The target is the HTH-type transcriptional regulator SutR, from a Clostridiaceae bacterium.

Target sequence: MFELKKMRLERNYTLEMLASATGFTKGYLSKIERSPTLPPFATVQRIAEALQFDIADLFSDKKEIFESHNIDIVKHAELEEQTDVYSFFPLLNSYRNKQMAPFLFTVKTGATELTTHDSEEFVFVIEGSVELNYEDATYHLEKGDAFYLDARIAHNFVNRQESTASLLAVHFNYRRF

Starting binder: SNREKMKRQIERDIRKAERKLEKLSEEMSKLDVDSEEYQRKYDKYLKLAKKLNRLEQMLDMLQ

A model of the two together, with the target as the first chain:
């Protein structure tokens, strides 16, 4: 179900306020809220942006999912489609209103690029081993090891094994959008 | 760089997902909302919307 009225009221938006924020007319938005069918996707995108929801938050399956912001479940089958394309995968279906950013990331043989993030970072090694370069030090980590760092300081990982290492990471974002 | 190559790949995949979602919404507008075909397309649409959210998060994390 497309849950525009429910999600709009959750943000305490009137139709007038949403019209002003999206550039749509109040009449068009009212029609969308009453319609049993989906509006054009571009319309959904603009509404989600105005209400500060992730696009998927505006929809439910046949069972109404109350408290979608309170629980977010990602099944492994959803991740398998993308594991060969990207080196990291967010472990959330919705992220814009959350302080934690959990993700799975992989380190192939070799070194990752030196990077910084505006966040705290917690990592747990799921599989394999890596070296963490952080400031002027190198730390050796293997399956079952964990670490915390201030990610604003430059760091990278080195995998010296032929097999890919797999890590669970959680960022806590110092900036809030 | 590898970071820039990944950003470009994510951006391409975002555009691909958006085109699929637009096409699905158009197809669904022609169907009875109580039909099995509508429900199958809605399930696909929701899965793609979740994928799009994850791609957008990935792009934000690389900024």
């Amino acid at each position: 179900m497309f849950e525009l009225k429910k999600m709009r009221l959750e943000r305490n938006y009137t139709l007038e306020m949403l019209a002003s924020a999206t550039g749509f007319t109040k009449g068009y938005l009212s029609k969308i809220e009453r319609s049993p069918t989906l509006p054009p996707f571009a319309t959904v995108q603009r509404i989600a942006e105005a209400l500060q929801f992730d696009i998927a938050d505006l929809f439910s399956d046949k069972k109404e999912i109350f408290e979608s912001h309170n629980i977010d479940i990602v099944k492994h089958a959803e991740l398998e489609e993308q594991t060969d394309v990207y080196s990291f995968f967010p472990l959330l279906n919705s992220y814009r209103n959350k302080q934690m950013a959990p993700f799975l990331f992989t380190v192939k043989t070799g070194a990752t690029e030196l990077t910084t993030h505006d966040s705290e970072e917690f990592v747990f090694v799921i599989e394999g081993s890596v070296e963490l370069n952080y400031e002027d030090a190198t730390y050796h980590l293997e399956k079952g090891d964990a670490f915390y760092l201030d990610a604003r300081i430059a760091h990278n990982f080195v995998n010296r094994q032929e097999s890919t290492a797999s890590l669970l990471a959680v960022h806590f974002n110092y900036r809030r959008f | 760089s590898n970071r820039e190559k990944m950003k470009r790949q994510i951006e391409r995949d975002i555009r691909k997902a958006e085109r699929k979602l637009e096409k699905l919404s158009e197809e669904m507008s022609k169907l009875d909302v109580d039909s099995e075909e509508y429900q199958r397309k809605y399930d696909k649409y929701l899965k793609l919307a979740k994928k799009l959210n994850r791609l957008e998060q990935m792009l934000d994390m690389l900024q």

All structures and outcomes here are computed predictions, untested by experiment.

## Trial 1: Both helices

What does I10Y + E18L + Y42L + L46I do? In the binder's first helix, I10 rests on target Y86, while E18 meets target F41 and hydrogen-bonds to Q45. In the second, Y42 bonds to the backbone of target M1 and S60, and L46 grazes F59.

Predicted affinity hardly changes, so the starting design stays. L18 and L42 lose those hydrogen bonds, Y10 only brushes target F88, and I46 settles against target F59. Gains and losses may cancel.

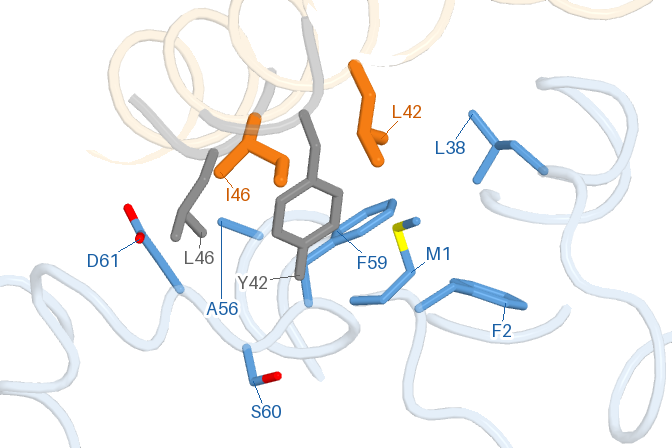
Y42L and L46I near target M1, F59 and S60, with old side chains gray, new ones orange and target residues blue. Each close-up shows one of several predicted models, with close polar atoms joined by dashes; the description keeps to bonds found in a majority of the models.

## Trial 2: Position 22

How does E22R fare, reversing a first-helix charge that lies against target F41?

Predicted affinity is lower, and the swap is dropped. The variant cannot be placed reliably on the target, so the cause is uncertain. Arginine's length or charge may suit this spot poorly.

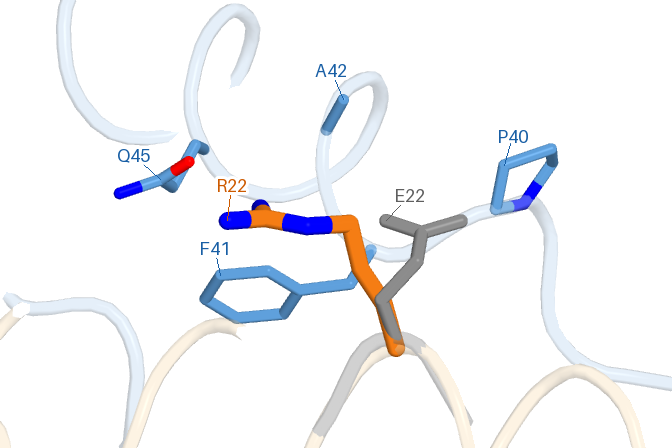
E22R, overlaid on the earlier pose, near target F41, A42 and Q45.

## Trial 3: Position 46

What about L46R, where the binder's leucine only skims target A56, F59 and D61?

The predicted effect is positive, and this becomes the best design so far. R46 lies along target F59 and forms a salt bridge with E64. Arginine probably fits because its hydrocarbon stem can cover the ring while its charged tip reaches the acid.

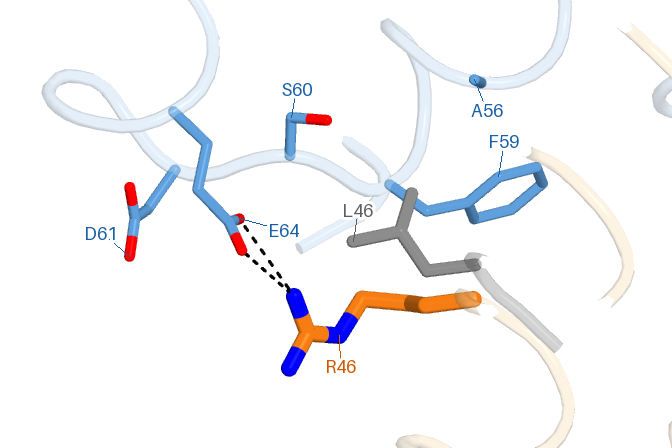
L46R beside target F59, D61 and E64.

## Trial 4: Position 51

Does K51R matter, at a second-helix lysine with no stable target contact in the best design so far?

Predicted affinity is about the same, and lysine stays. R51 just brushes target E81 and Y86, probably too loosely to contribute.

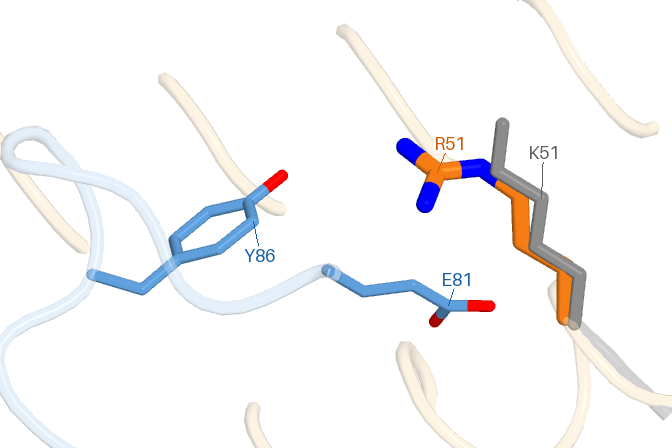
K51R near target E81 and Y86.

## Trial 5: Position 57

What happens with Q57E, when the binder's glutamine sits against target P90 and Y95 from the second helix?

Predicted affinity is far lower, with no dependable placement, and Q57 stays. Glutamate has nearly the same shape but is charged and cannot donate a hydrogen bond. Either difference could be costly in a partly buried spot.

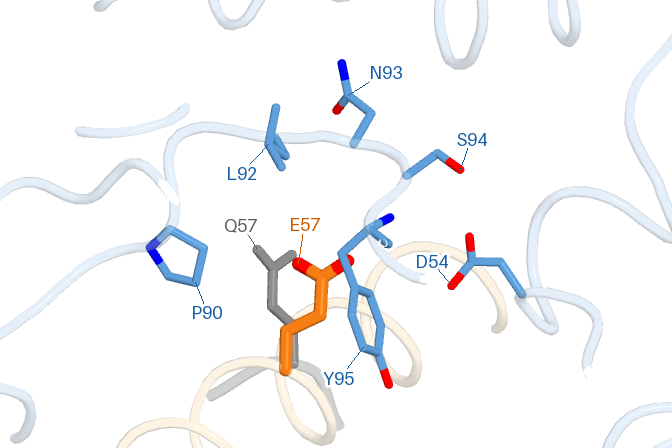
Q57E, overlaid on the earlier pose, near target P90, L92 and Y95.

## Trial 6: Positions 13, 22, 45 and 57

How does D13E + E22D + Y45W + Q57I turn out? Binder D13 hydrogen-bonds to target Y86, and E22 to the backbone of target A42. Binder Y45 covers target L38, F41 and F59, while Q57 meets P90 and Y95.

The set is expected to hurt greatly and is discarded. No trustworthy pose emerges, and with several contacts altered together, no single swap can be blamed.

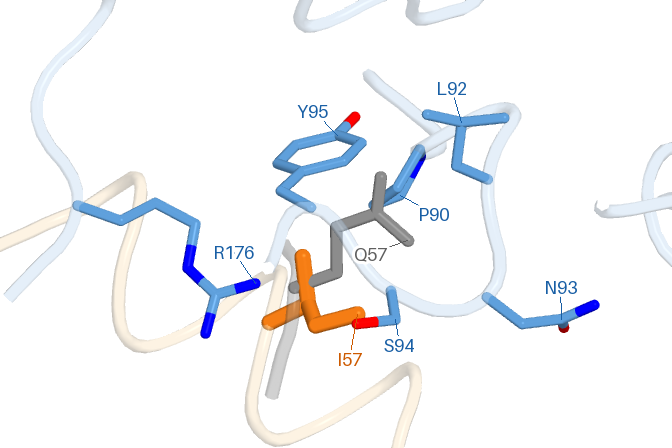
Q57I near target P90, L92 and Y95.

## Trial 7: Positions 3, 10, 13 and 46

What comes of R3L + I10F + D13V + R46H? Binder R3 makes a backbone hydrogen bond with target E113, I10 and D13 both engage target Y86, and R46 pairs with target E64.

The predicted effect is strongly negative, so none is kept. The binder's position becomes uncertain. Histidine, shorter and mostly neutral, would struggle to preserve the salt bridge, but the other swaps may matter as much.

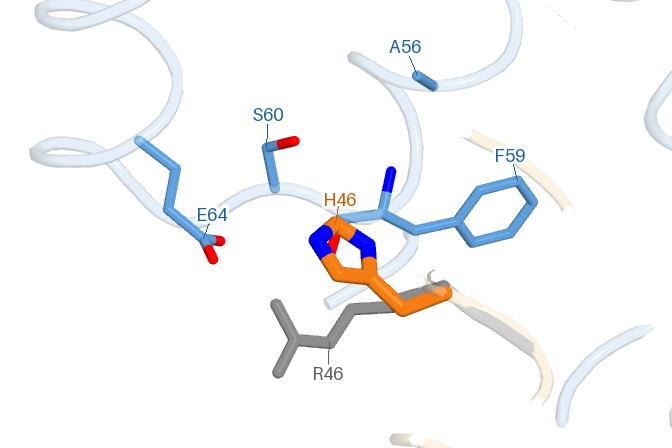
R46H, overlaid on the earlier pose, near target F59 and E64.

## Trial 8: Positions 3, 9, 54 and 57

What does R3Y + Q9W + R54Y + Q57L bring? Binder R3 bonds to target E113, and Q9 touches target V85. Binder R54 forms a salt bridge with target E78 and, like Q57, leans on P90.

Predicted affinity is lower, and the set is dropped. Y3 has no lasting contact and W9 only grazes target Y86. Y54 meets target F89 without the salt bridge, and L57 keeps Y95 but leaves P90. The added hydrophobic bulk apparently fails to repay these losses.

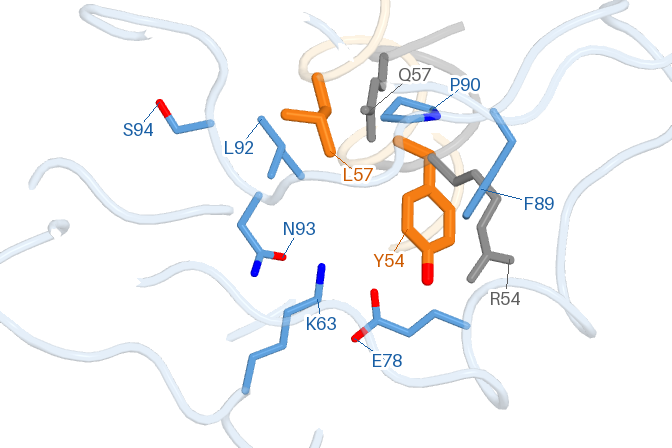
R54Y and Q57L near target E78, F89 and P90.

## Trial 9: Position 56

How does E56Y do, at a second-helix glutamate in only faint contact with target Q45, I55, Y95 and R96?

Predicted affinity is higher, making this the best design so far. Y56 rests against target I55 and hydrogen-bonds to Q45. The ring plausibly fills space that glutamate used poorly.

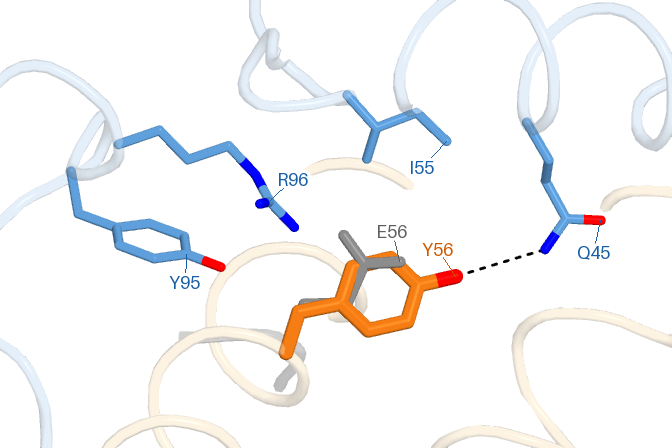
E56Y among target Q45, I55, Y95 and R96.

## Trial 10: Position 49

What follows from A49T, where the binder's second-helix alanine touches target F59?

The swap is expected to hurt badly and is left behind. With no reliable pose, the reason is tentative. Threonine puts a hydroxyl against a nonpolar surface, and its branch next to the backbone is unfavorable in helices.

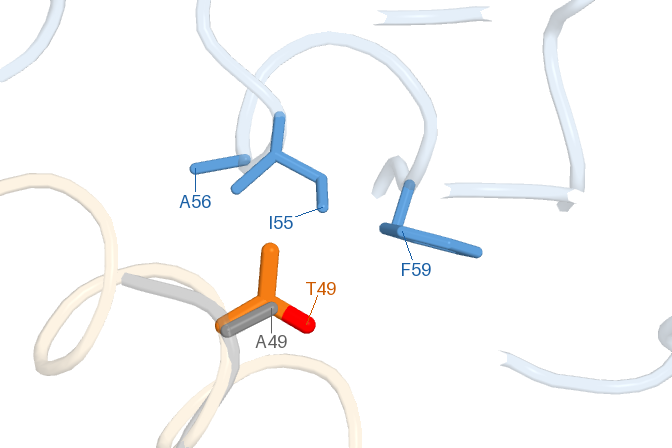
A49T, overlaid on the earlier pose, near target I55, A56 and F59.

## Trial 11: Position 56 again

What does Y56F change, removing the hydroxyl from the binder ring that bonds to target Q45 and touches I55?

The predicted effect is neutral, and tyrosine stays. F56 loses the hydrogen bond and contacts both residues only lightly. That bond therefore seems dispensable, and the advantage over glutamate may come from having a ring or shedding the charge.

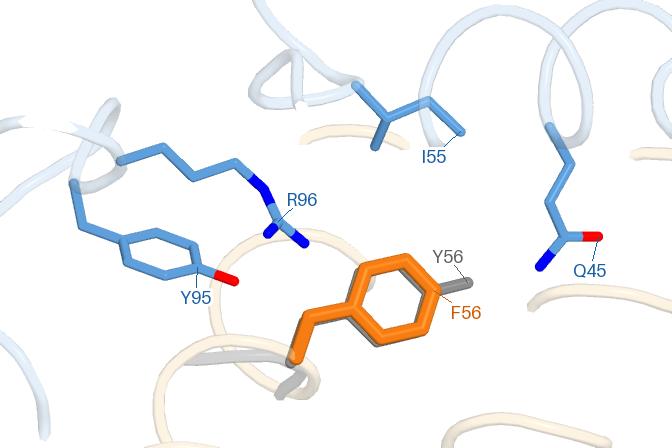
Y56F among target Q45, I55, Y95 and R96.

## Trial 12: Position 45

How does Y45E fare, replacing the binder ring that spans target L38, F41 and F59?

Predicted affinity is much lower, so Y45 remains. E45 reaches only target F59, and binder E22 and S25 lose their hydrogen bonds to the backbone of target A42 and F41. A smaller, charged residue is probably a poor cover for this hydrophobic patch.

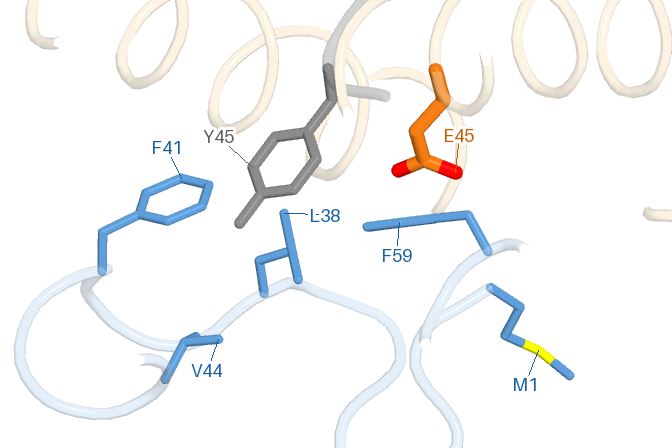
Y45E facing target L38, F41 and F59.

## Trial 13: Positions 5, 18, 49 and 53

What results from K5R + E18Q + A49L + N53S? Binder K5 has no regular target partner, E18 meets target F41 and Q45, and A49 touches F59. Binder N53 hydrogen-bonds to target D54 and the backbone of I55 and N93.

The predicted effect is negative, and the set is not adopted. R5 and Q18 behave like their predecessors, and L49 adds target I55, but S53 keeps only the bond to N93. The shortened side chain at 53 is the likeliest cause, though it is not tested alone.

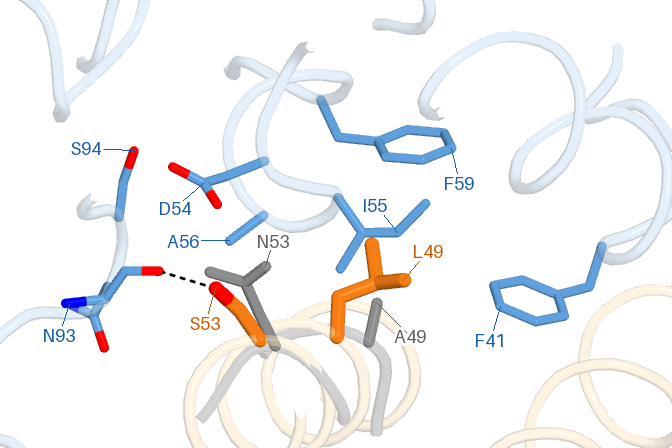
N53S and A49L near target D54, I55, F59 and N93.

## Trial 14: Positions 2, 6, 21 and 58

What about N2K + M6I + L21F + M58I? Binder N2 makes a backbone hydrogen bond with target E113, and L21 lies on target F41. Both methionines touch target Y86 and F88, with M58 also reaching P90.

Predicted affinity is far lower, and all are dropped. K2 loses the bond and I6 loses target F88, while F21 and I58 keep the same partners. These modest changes do not fully explain so large a fall.

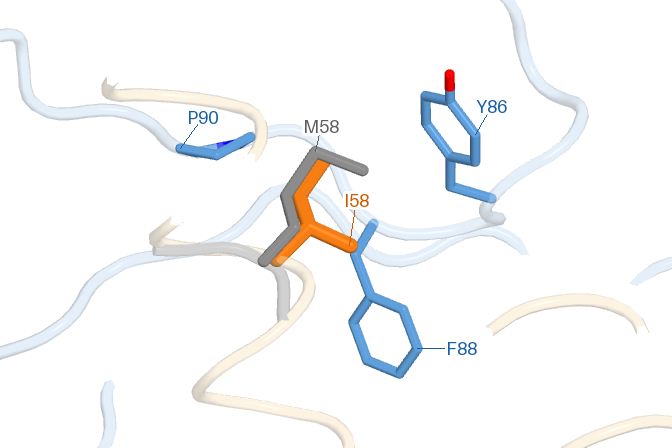
M58I against target Y86, F88 and P90.

## Trial 15: Position 45 again

What does Y45L do, putting a smaller nonpolar residue where the binder's tyrosine covers target L38, F41 and F59?

It is expected to hurt, though less than glutamate, and is not kept. L45 also reaches only target F59. Hydrophobicity alone seems insufficient without the ring's breadth.

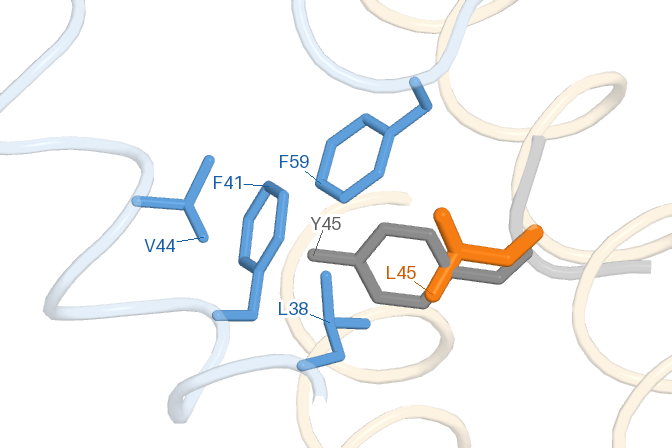
Y45L facing target L38, F41 and F59.

## Trial 16: Position 1

Does S1H matter, at the binder's N-terminal tip, where serine grazes target E113?

Predicted affinity is essentially unchanged, and serine stays. H1 touches the same residue just as lightly, as might be expected of a loose chain end.

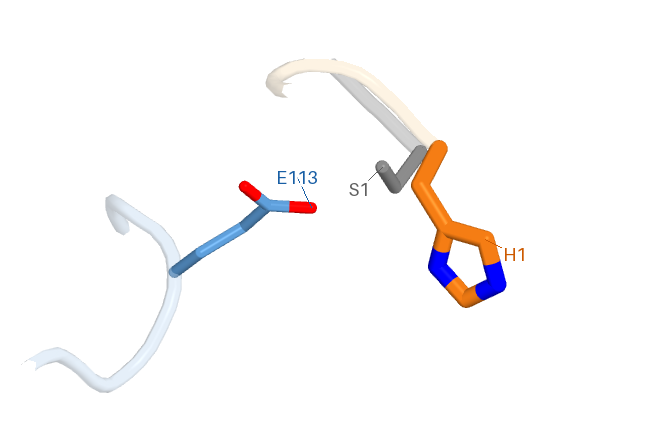
S1H near target E113.

## Trial 17: Position 1 again

And S1Q, which puts a longer polar side chain at that faint contact with target E113?

Again there is no clear predicted effect, and the swap is set aside. Q1 skims target K108, A111, T112 and E113, apparently without gripping any of them.

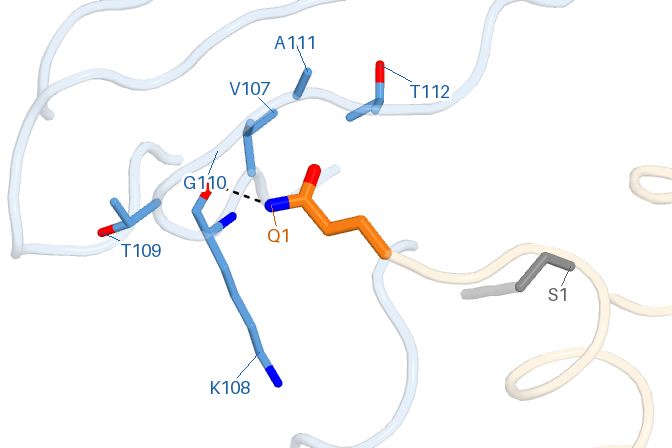
S1Q near target K108, A111 and T112, with the old binder overlaid on the new pose.

## Trial 18: Positions 13, 42, 49 and 63

How does D13W + Y42F + A49L + Q63N turn out? Binder D13 hydrogen-bonds to target Y86. Binder Y42 touches target M1, L38 and F59 and bonds to the backbone of M1 and S60. Binder A49 meets target F59, and the terminal Q63 has no settled contact.

Predicted affinity is higher, and this is now the best design so far. W13 lies across target V85 and Y86, and L49 reaches F41, I55 and F59. F42 keeps M1 and F59 without the hydrogen bonds, and N63 remains free. Broader nonpolar contact probably explains the gain, but no swap earns individual credit, and A49L also appears in the unfavorable set of trial 13.

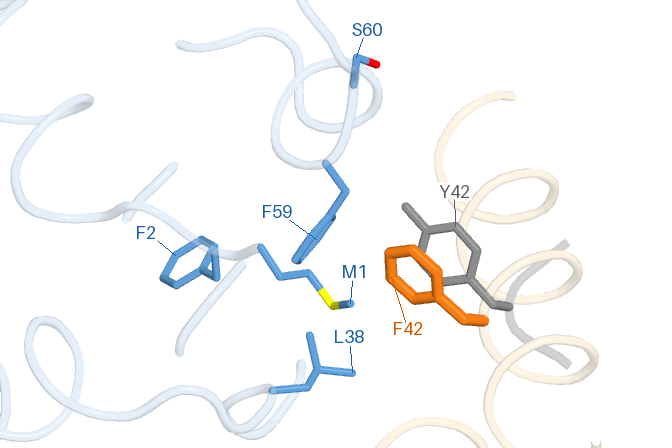
Y42F near target M1, L38, F59 and S60.

## Trial 19: Position 21

What happens with L21Q, where the binder's first-helix leucine presses against target F41?

The predicted effect is strongly negative, and leucine stays. The variant finds no convincing pose. A polar amide probably cannot replace leucine's close nonpolar fit against the ring.

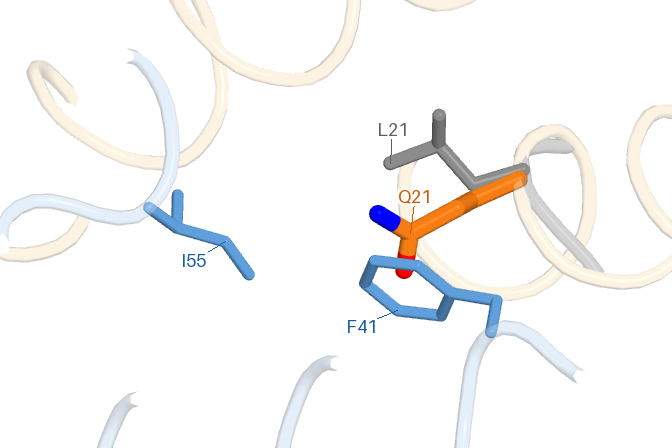
L21Q, overlaid on the earlier pose, near target F41 and I55.

## What the predictions favor

The best design overall comes from trial 18 and carries D13W + Y42F + L46R + A49L + E56Y + Q63N. Its predicted affinity is far higher than the starting binder's, and its interface is modelled with confidence.

Final binder: SNREKMKRQIERWIRKAERKLEKLSEEMSKLDVDSEEYQRKFDKYRKLLKKLNRLYQMLDMLN

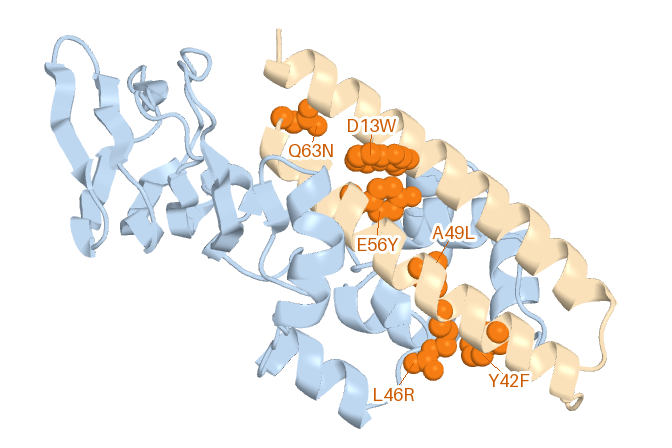
The whole final complex, with the target pale blue, the binder pale orange and side chains that differ from the start as orange spheres.

The predictions favor broad nonpolar cover of target L38, F41, I55 and F59. Binder L21 and Y45 have the clearest support, joined by F42 and L49 in the final design. At the edges of this patch, they favor arginine at binder position 46, reaching target E64, and an aromatic ring at 56, with or without a hydroxyl.

A second nonpolar surface, target V85, Y86, F88 and P90, is covered by binder M6, W13, M58, M61 and L62, although none is tested alone. Between the patches, the favored designs keep binder N53 bonded to target D54, R54 paired with target E78, and neutral Q57 against target P90 and Y95. Of these, only Q57 is tested by a single swap.

Binder positions 1 and 51 appear to offer little. The predictions argue against polar replacements such as L21Q and A49T, shrinking Y45, introducing an acid at 45 or 57, and placing arginine at 22.